Researcher: The target is a nucleotidyltransferase domain-containing protein from Streptomyces.

Target sequence: MITPDGARLVREHTVYSCVMGSRAFGLATAGSDTDRRGVFLAPTPLFWGFTKPPSHVEGPAEEQFSWELERFCELALRANPNVLECLHSPLVERIDATGRELVALRSAFLSRS

Starting minibinder: MASEELRRMFRAFAKVAKKMLKKKDSDSDEVSSLESLVDEFEDMIDNSDDIKGLIDAFKDVLSKLHEVLG

In silico complex, binder last:
Amino acid sequence: MITPDGARLVREHTVYSCVMGSRAFGLATAGSDTDRRGVFLAPTPLFWGFTKPPSHVEGPAEEQFSWELERFCELALRANPNVLECLHSPLVERIDATGRELVALRSAFLSRS
Amino acid sequence: MASEELRRMFRAFAKVAKKMLKKKDSDSDEVSSLESLVDEFEDMIDNSDDIKGLIDAFKDVLSKLHEVLG
Repeated sequence: MITPDGARLVREHTVYSCVMGSRAFGLATAGSDTDRRGVFLAPTPLFWGFTKPPSHVEGPAEEQFSWELERFCELALRANPNVLECLHSPLVERIDATGRELVALRSAFLSRS
Repeated sequence: MASEELRRMFRAFAKVAKKMLKKKDSDSDEVSSLESLVDEFEDMIDNSDDIKGLIDAFKDVLSKLHEVLG
């Protein structure tokens, strides 16, 4: 589902965004030079008219994918490699105070003790 | 302010942890014990000003969750 609200969520509420594309770029992509991955934190739904935020948003840029925070946490707790690699990207394009706290917790997801 | 953002993150983690535990063997003593630990963590999220304590509790929950799920 493509919605204007999704594009607005990514534009206005992204807490972390990074570039993942350097290896995919080198592996001969079919039309992308830069893959972007992000995490957004939706405003409280009770005050903004959302009944439930989407779990993810594609776009607004080409090759851009963003997870809602709860969905991101679920994938991280399941040790999803794409989500964990996202937190270790060397090319961070956007990060705020919430995103810094999320990145600070990344070693806890990898630690077995 | 950073404290409020961190609490919202911890609430998200706690919510997800409870969901994952309910899909496991809910009659298990290990699962019940961990559910109680997650409930205590949730109480700390809402009622404690001890941020260091919250982070320590999160790491404890995460460690035990990995043992139960893995």

Modeller: All structures and outcomes here are computed predictions, untested by experiment.

Researcher: The first round makes binder mutations F13->Y in helix 1 and F58->Q in helix 3. F13 touches target C73, L77 and F109; F58 touches target L105 and F109. Is tighter binding predicted?

Modeller: No, far weaker, with no reliable pose. Both add polarity against a hydrophobic patch, which probably disfavors burial. The starting design remains our template, the best so far.

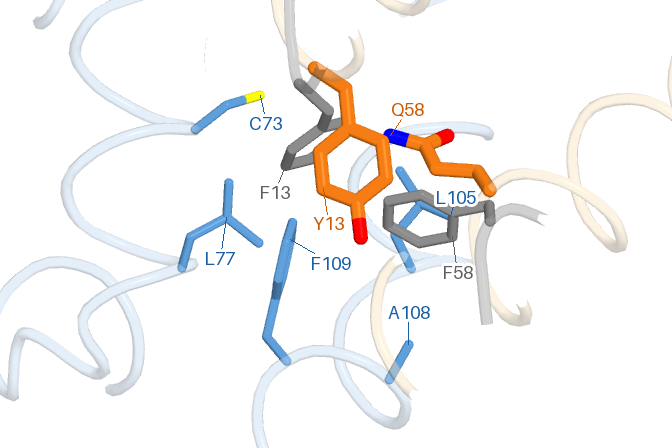
F13->Y and F58->Q near target C73, L77, L105 and F109, with old side chains gray, new ones orange and target residues blue. In every panel, a dashed line is a polar contact in that particular model; the description keeps to bonds found in a majority of the models.

Researcher: E5 hydrogen-bonds to target T98, and L62 rests against target L77, A108 and F109. Judge E5->L with L62->R: does predicted binding drop?

Modeller: Yes, sharply, and the binder's placement becomes uncertain. Losing the hydrogen bond or burying a charge could be responsible.

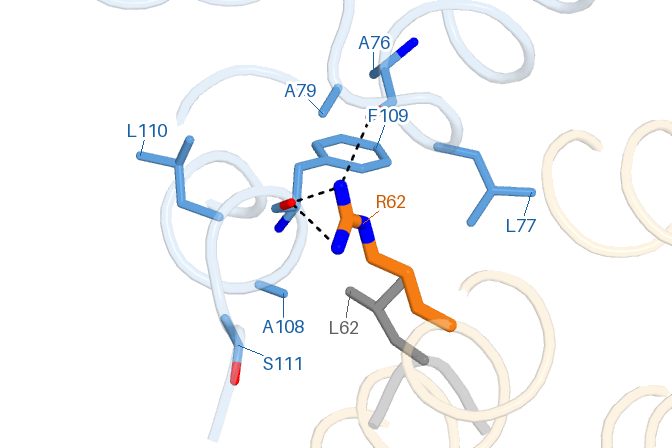
L62->R near target L77, A108 and F109.

Researcher: L6 contacts target E101, and V16 meets target E74 and L77. Do L6->Y and V16->Y undermine the template's modelled binding?

Modeller: Yes, severely. No convincing complex emerges, perhaps because the rings need more room than helix 1 has here.

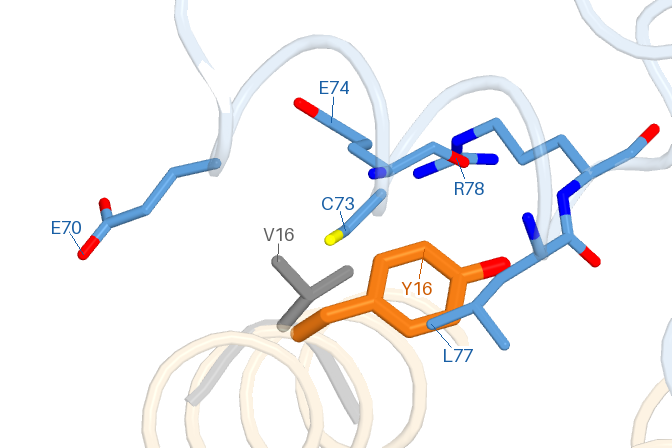
V16->Y laid onto the template's pose, near target E74 and L77.

Researcher: A12 grazes target E70 and C73, beside F13's hydrophobic patch. Which way would A12->L with F13->Y move predicted binding?

Modeller: Far downward, without a dependable pose. Tyrosine's hydroxyl is again a suspect, though leucine might also crowd the interface.

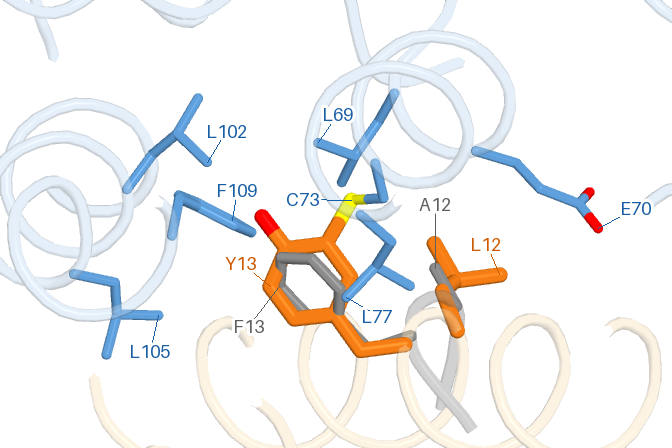
A12->L and F13->Y near target L69, E70, C73 and L77.

Researcher: H66 lightly touches target L77 and F109, both also partners of F13. Would F13->M with H66->N be expected to bind less well?

Modeller: No, about as well, so the template stays. M13 contacts target C73 and L105, and N66 reaches target R112. Flexible, nonpolar methionine seems an adequate substitute for the ring.

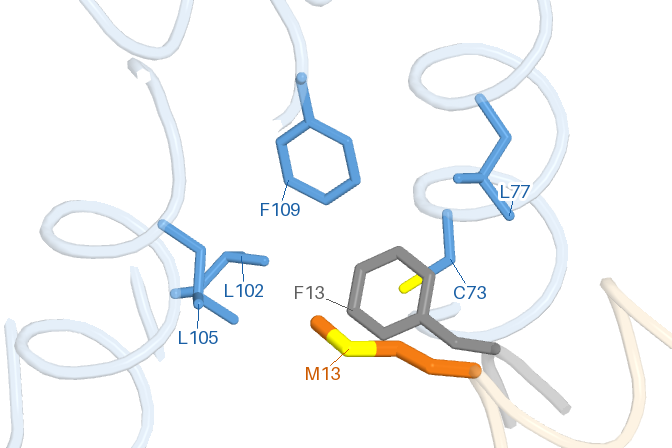
F13->M near target C73, L77, L105 and F109.

Researcher: A17 skims target L77, while M20 lies against target L77 and R78. Do A17->R and M20->G tighten modelled binding?

Modeller: No, it is far weaker, with no trustworthy placement. Glycine removes a packing side chain and may loosen the helix, while arginine may fit poorly beside the target's leucine.

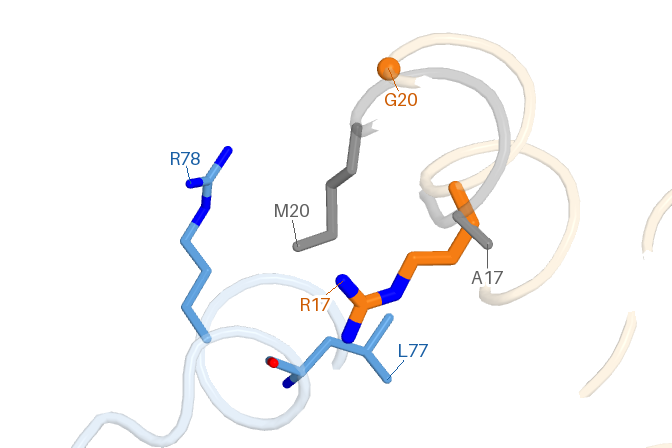
A17->R and M20->G laid onto the template's pose, near target L77 and R78.

Researcher: R8 leans on target L41, and L65 just reaches target L77. With R8->P and L65->R, does predicted binding drop?

Modeller: Yes, it drops, leaving the contacts unresolved. Proline could disturb helix 1, and arginine brings charge toward a nonpolar surface.

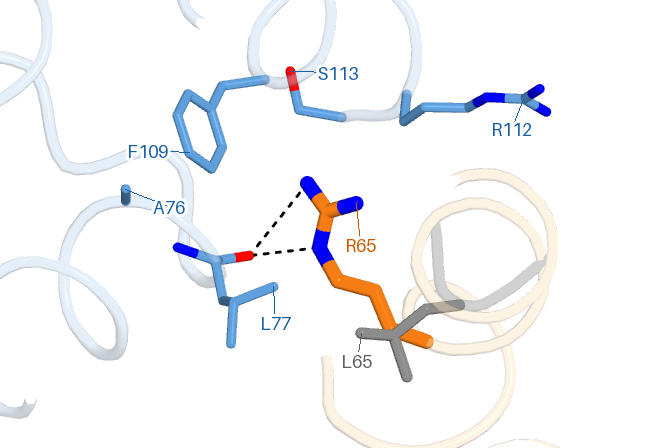
L65->R near target L77, F109 and R112.

Researcher: E5 has its hydrogen bond to target T98, and K15 forms a salt bridge with target E70. Do E5->W and K15->R undermine computed binding?

Modeller: Yes, they do, and no clear pose results. Arginine keeps the charge, so bulky tryptophan may be the problem, but neither is tested alone.

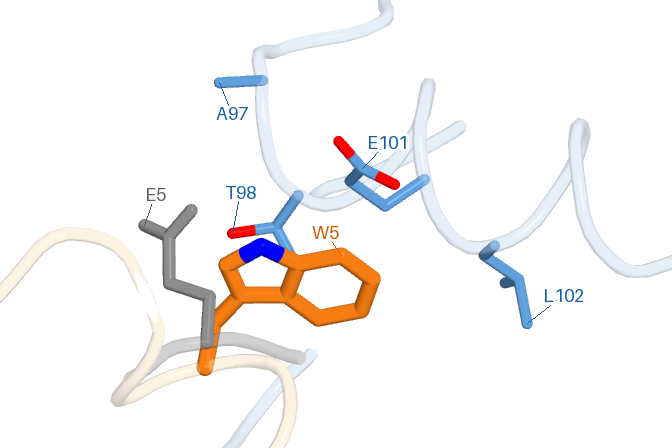
E5->W near target A97, T98 and E101.

Researcher: F13 and M20 share target L77, with M20 also touching target R78. Where do F13->L and M20->E take predicted binding?

Modeller: It stays about level, and the template is unchanged. L13 keeps only target C73, while E20 forms a salt bridge with target R78. That pairing may offset the lost packing.

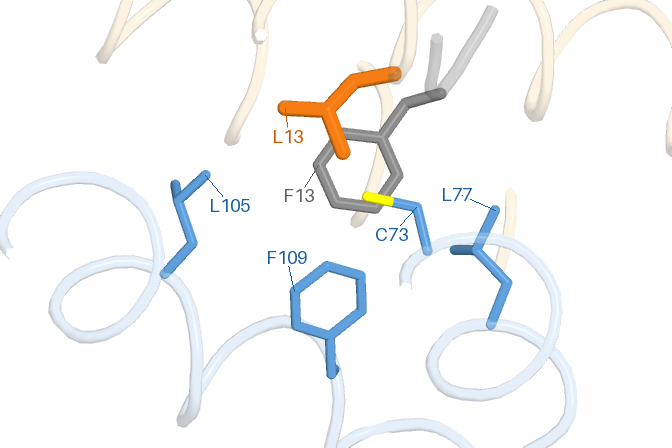
F13->L near target C73, L77 and F109.

Researcher: R8 contacts target L41, and M9 sits among target L69, E101 and L102. Would R8->L with M9->I bind less well in the model?

Modeller: No, its predicted binding is far better, and it becomes the template. L8 keeps target L41, I9 meets target T98, E101 and L102, and binder L6 gains target L105. Leucine probably suits its nonpolar partner better than arginine does, and isoleucine may seat the helix more snugly. Their contributions cannot be separated.

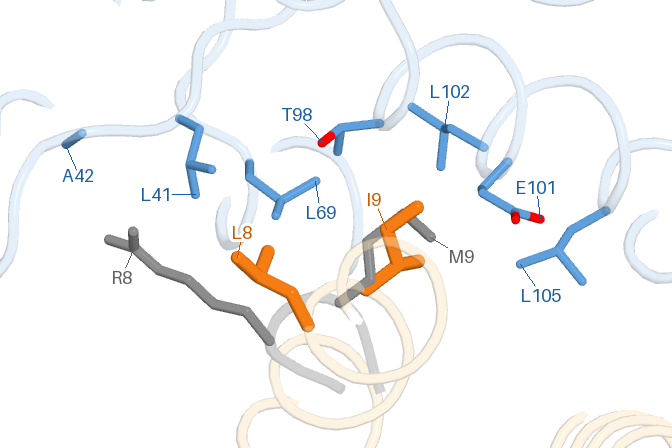
R8->L and M9->I near target L41, T98, E101 and L102.

Researcher: E5 now rests on target A97 and T98, and L8 on target L41. Are E5->K and L8->D predicted to tighten binding?

Modeller: No, to weaken it greatly. K5 keeps the same partners, but D8 has no stable contact. Aspartate is probably too short and polar for target L41, although the charge reversal at position 5 may contribute.

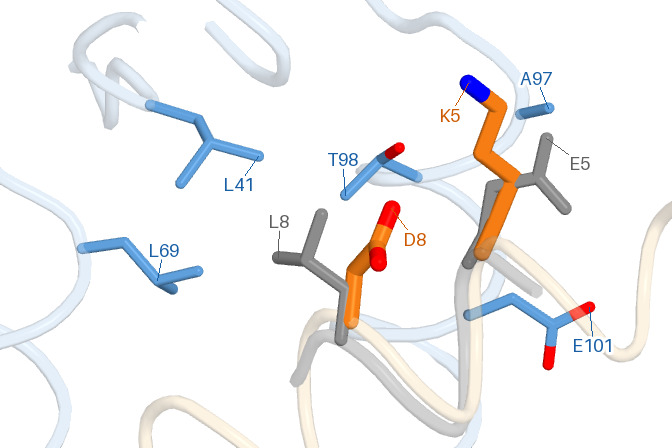
E5->K and L8->D near target L41, A97 and T98.

Researcher: L6 touches target E101 and L105; L62 touches target A108 and F109. Judge L6->F with L62->M: does modelled binding drop?

Modeller: Yes, steeply. F6 retains its partners, while M62 trades target A108 for target L77. These contacts do not explain so large a loss.

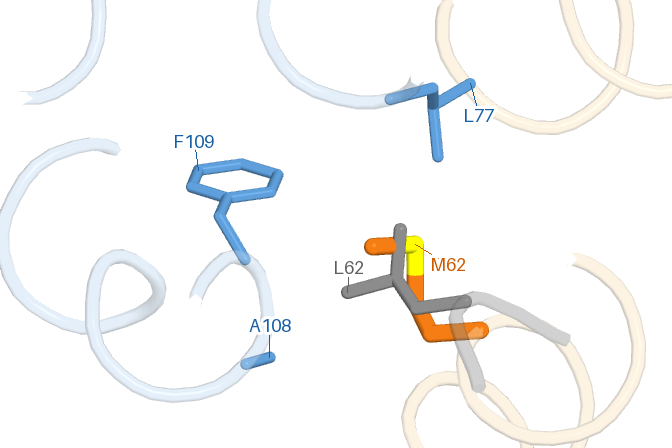
L62->M near target L77, A108 and F109.

Researcher: M20 contacts target L77 and R78, and H66 now hydrogen-bonds to the backbone of target L77. Do M20->I and H66->N undermine predicted binding?

Modeller: No, the variant keeps pace without replacing the template. I20 only brushes those partners and N66 has no lasting contact, but binder L62 gains target L77, possibly compensating.

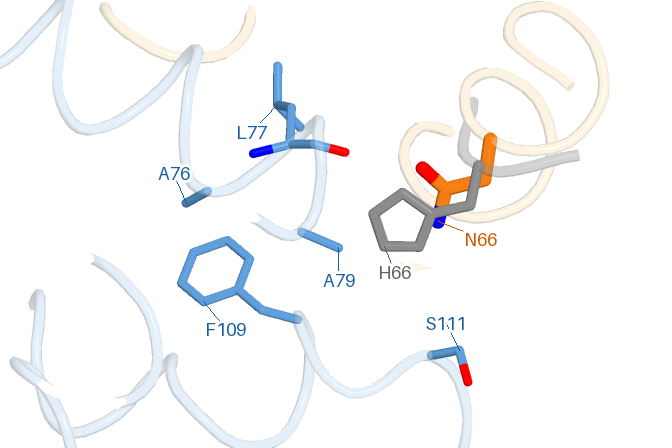
H66->N near target A76, L77 and F109.

Researcher: V16 lies against target E70, C73, E74 and L77, and M20 against target L77 and R78. In what direction would V16->P with M20->I move computed binding?

Modeller: Upward, and both join the template. P16 contacts target E74 and L77, and I20 target L77 and R78. Elsewhere, binder I9 gains target L69, binder F13 gains target L102, and the binder's own L69 reaches target R78. Proline often bends helices and may improve the fit here. The previous round's level result with M20->I points toward proline without isolating it.

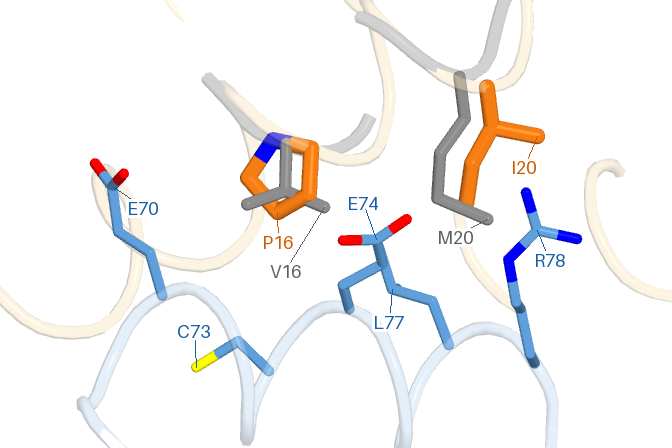
V16->P and M20->I near target E74, L77 and R78.

Researcher: E5 touches target A97 and T98, and A12 now sits on target L69. Would E5->A with A12->R be expected to bind less well?

Modeller: Yes, much less well. A5 keeps only target T98. R12 contacts target F47, L69 and E70 and forms a salt bridge with target E68. However, binder I9 loses target L69, and binder F13 loses target C73 and L102, suggesting that arginine displaces the central packing.

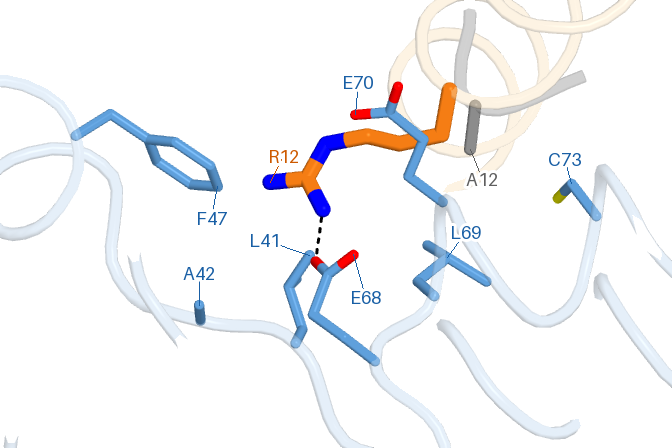
A12->R near target F47, E68, L69 and E70.

Researcher: With A12 on target L69 and K19 grazing target E74, does pairing A12->R with K19->R give tighter predicted binding?

Modeller: No, weaker. Salt bridges link R12 to target E68 and R19 to target E70 and E74, yet binder I9 again loses target L69, and binder F13 loses target L102. The added charge pairs apparently cannot repay that lost packing.

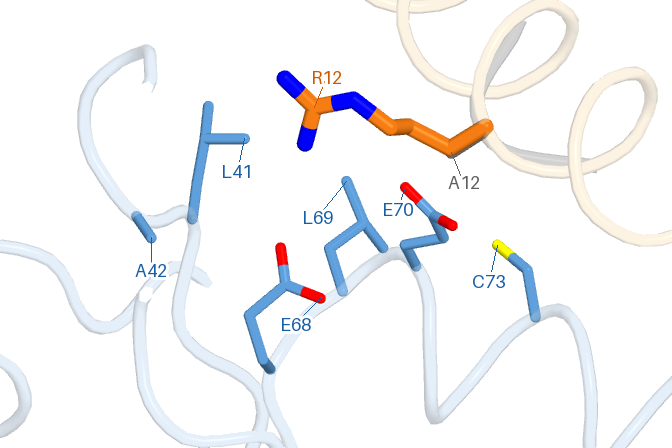
A12->R near target E68, L69 and E70.

Researcher: Which design is best overall?

Modeller: The template carrying R8->L, M9->I, V16->P and M20->I. It has a confidently modelled interface and is predicted to bind far better than the start.

Its sequence: MASEELRLIFRAFAKPAKKILKKKDSDSDEVSSLESLVDEFEDMIDNSDDIKGLIDAFKDVLSKLHEVLG

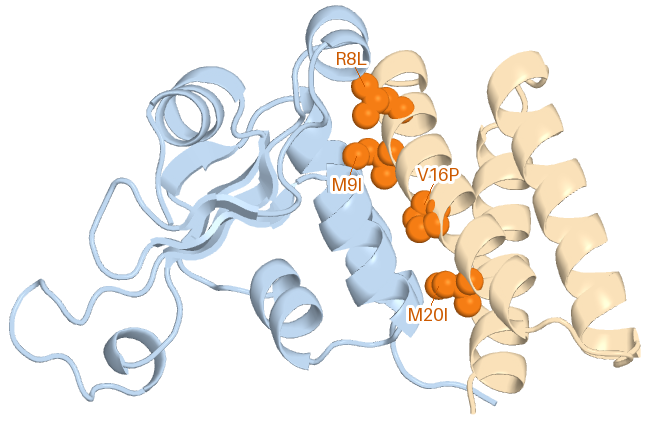
The whole final complex, with the target pale blue, the binder pale orange and side chains that differ from the start as orange spheres.

Researcher: What does this target want from a binder?

Modeller: The predictions favor a closely fitting hydrophobic face. On binder helix 1, that means leucine at 8 for target L41, isoleucine at 9 for target L69 and L102, and a nonpolar residue at 13 for target C73. Phenylalanine serves there, though methionine and leucine appear tolerated. Compact residues suit 12 and 16, with proline at 16 favored alongside isoleucine at 20. Binder K15 pairs with target E70, while F58 and L62 on helix 3 cover target L105, A108 and F109.

Because the mutations come in pairs, individual cautions are inferences. The predictions favor keeping leucine at 6 and 62, and avoiding aspartate or proline at 8, bulk at 12, tyrosine at 13 or 16, glycine at 20, polar residues at 58 or 65, and salt bridges gained at the expense of the central packing.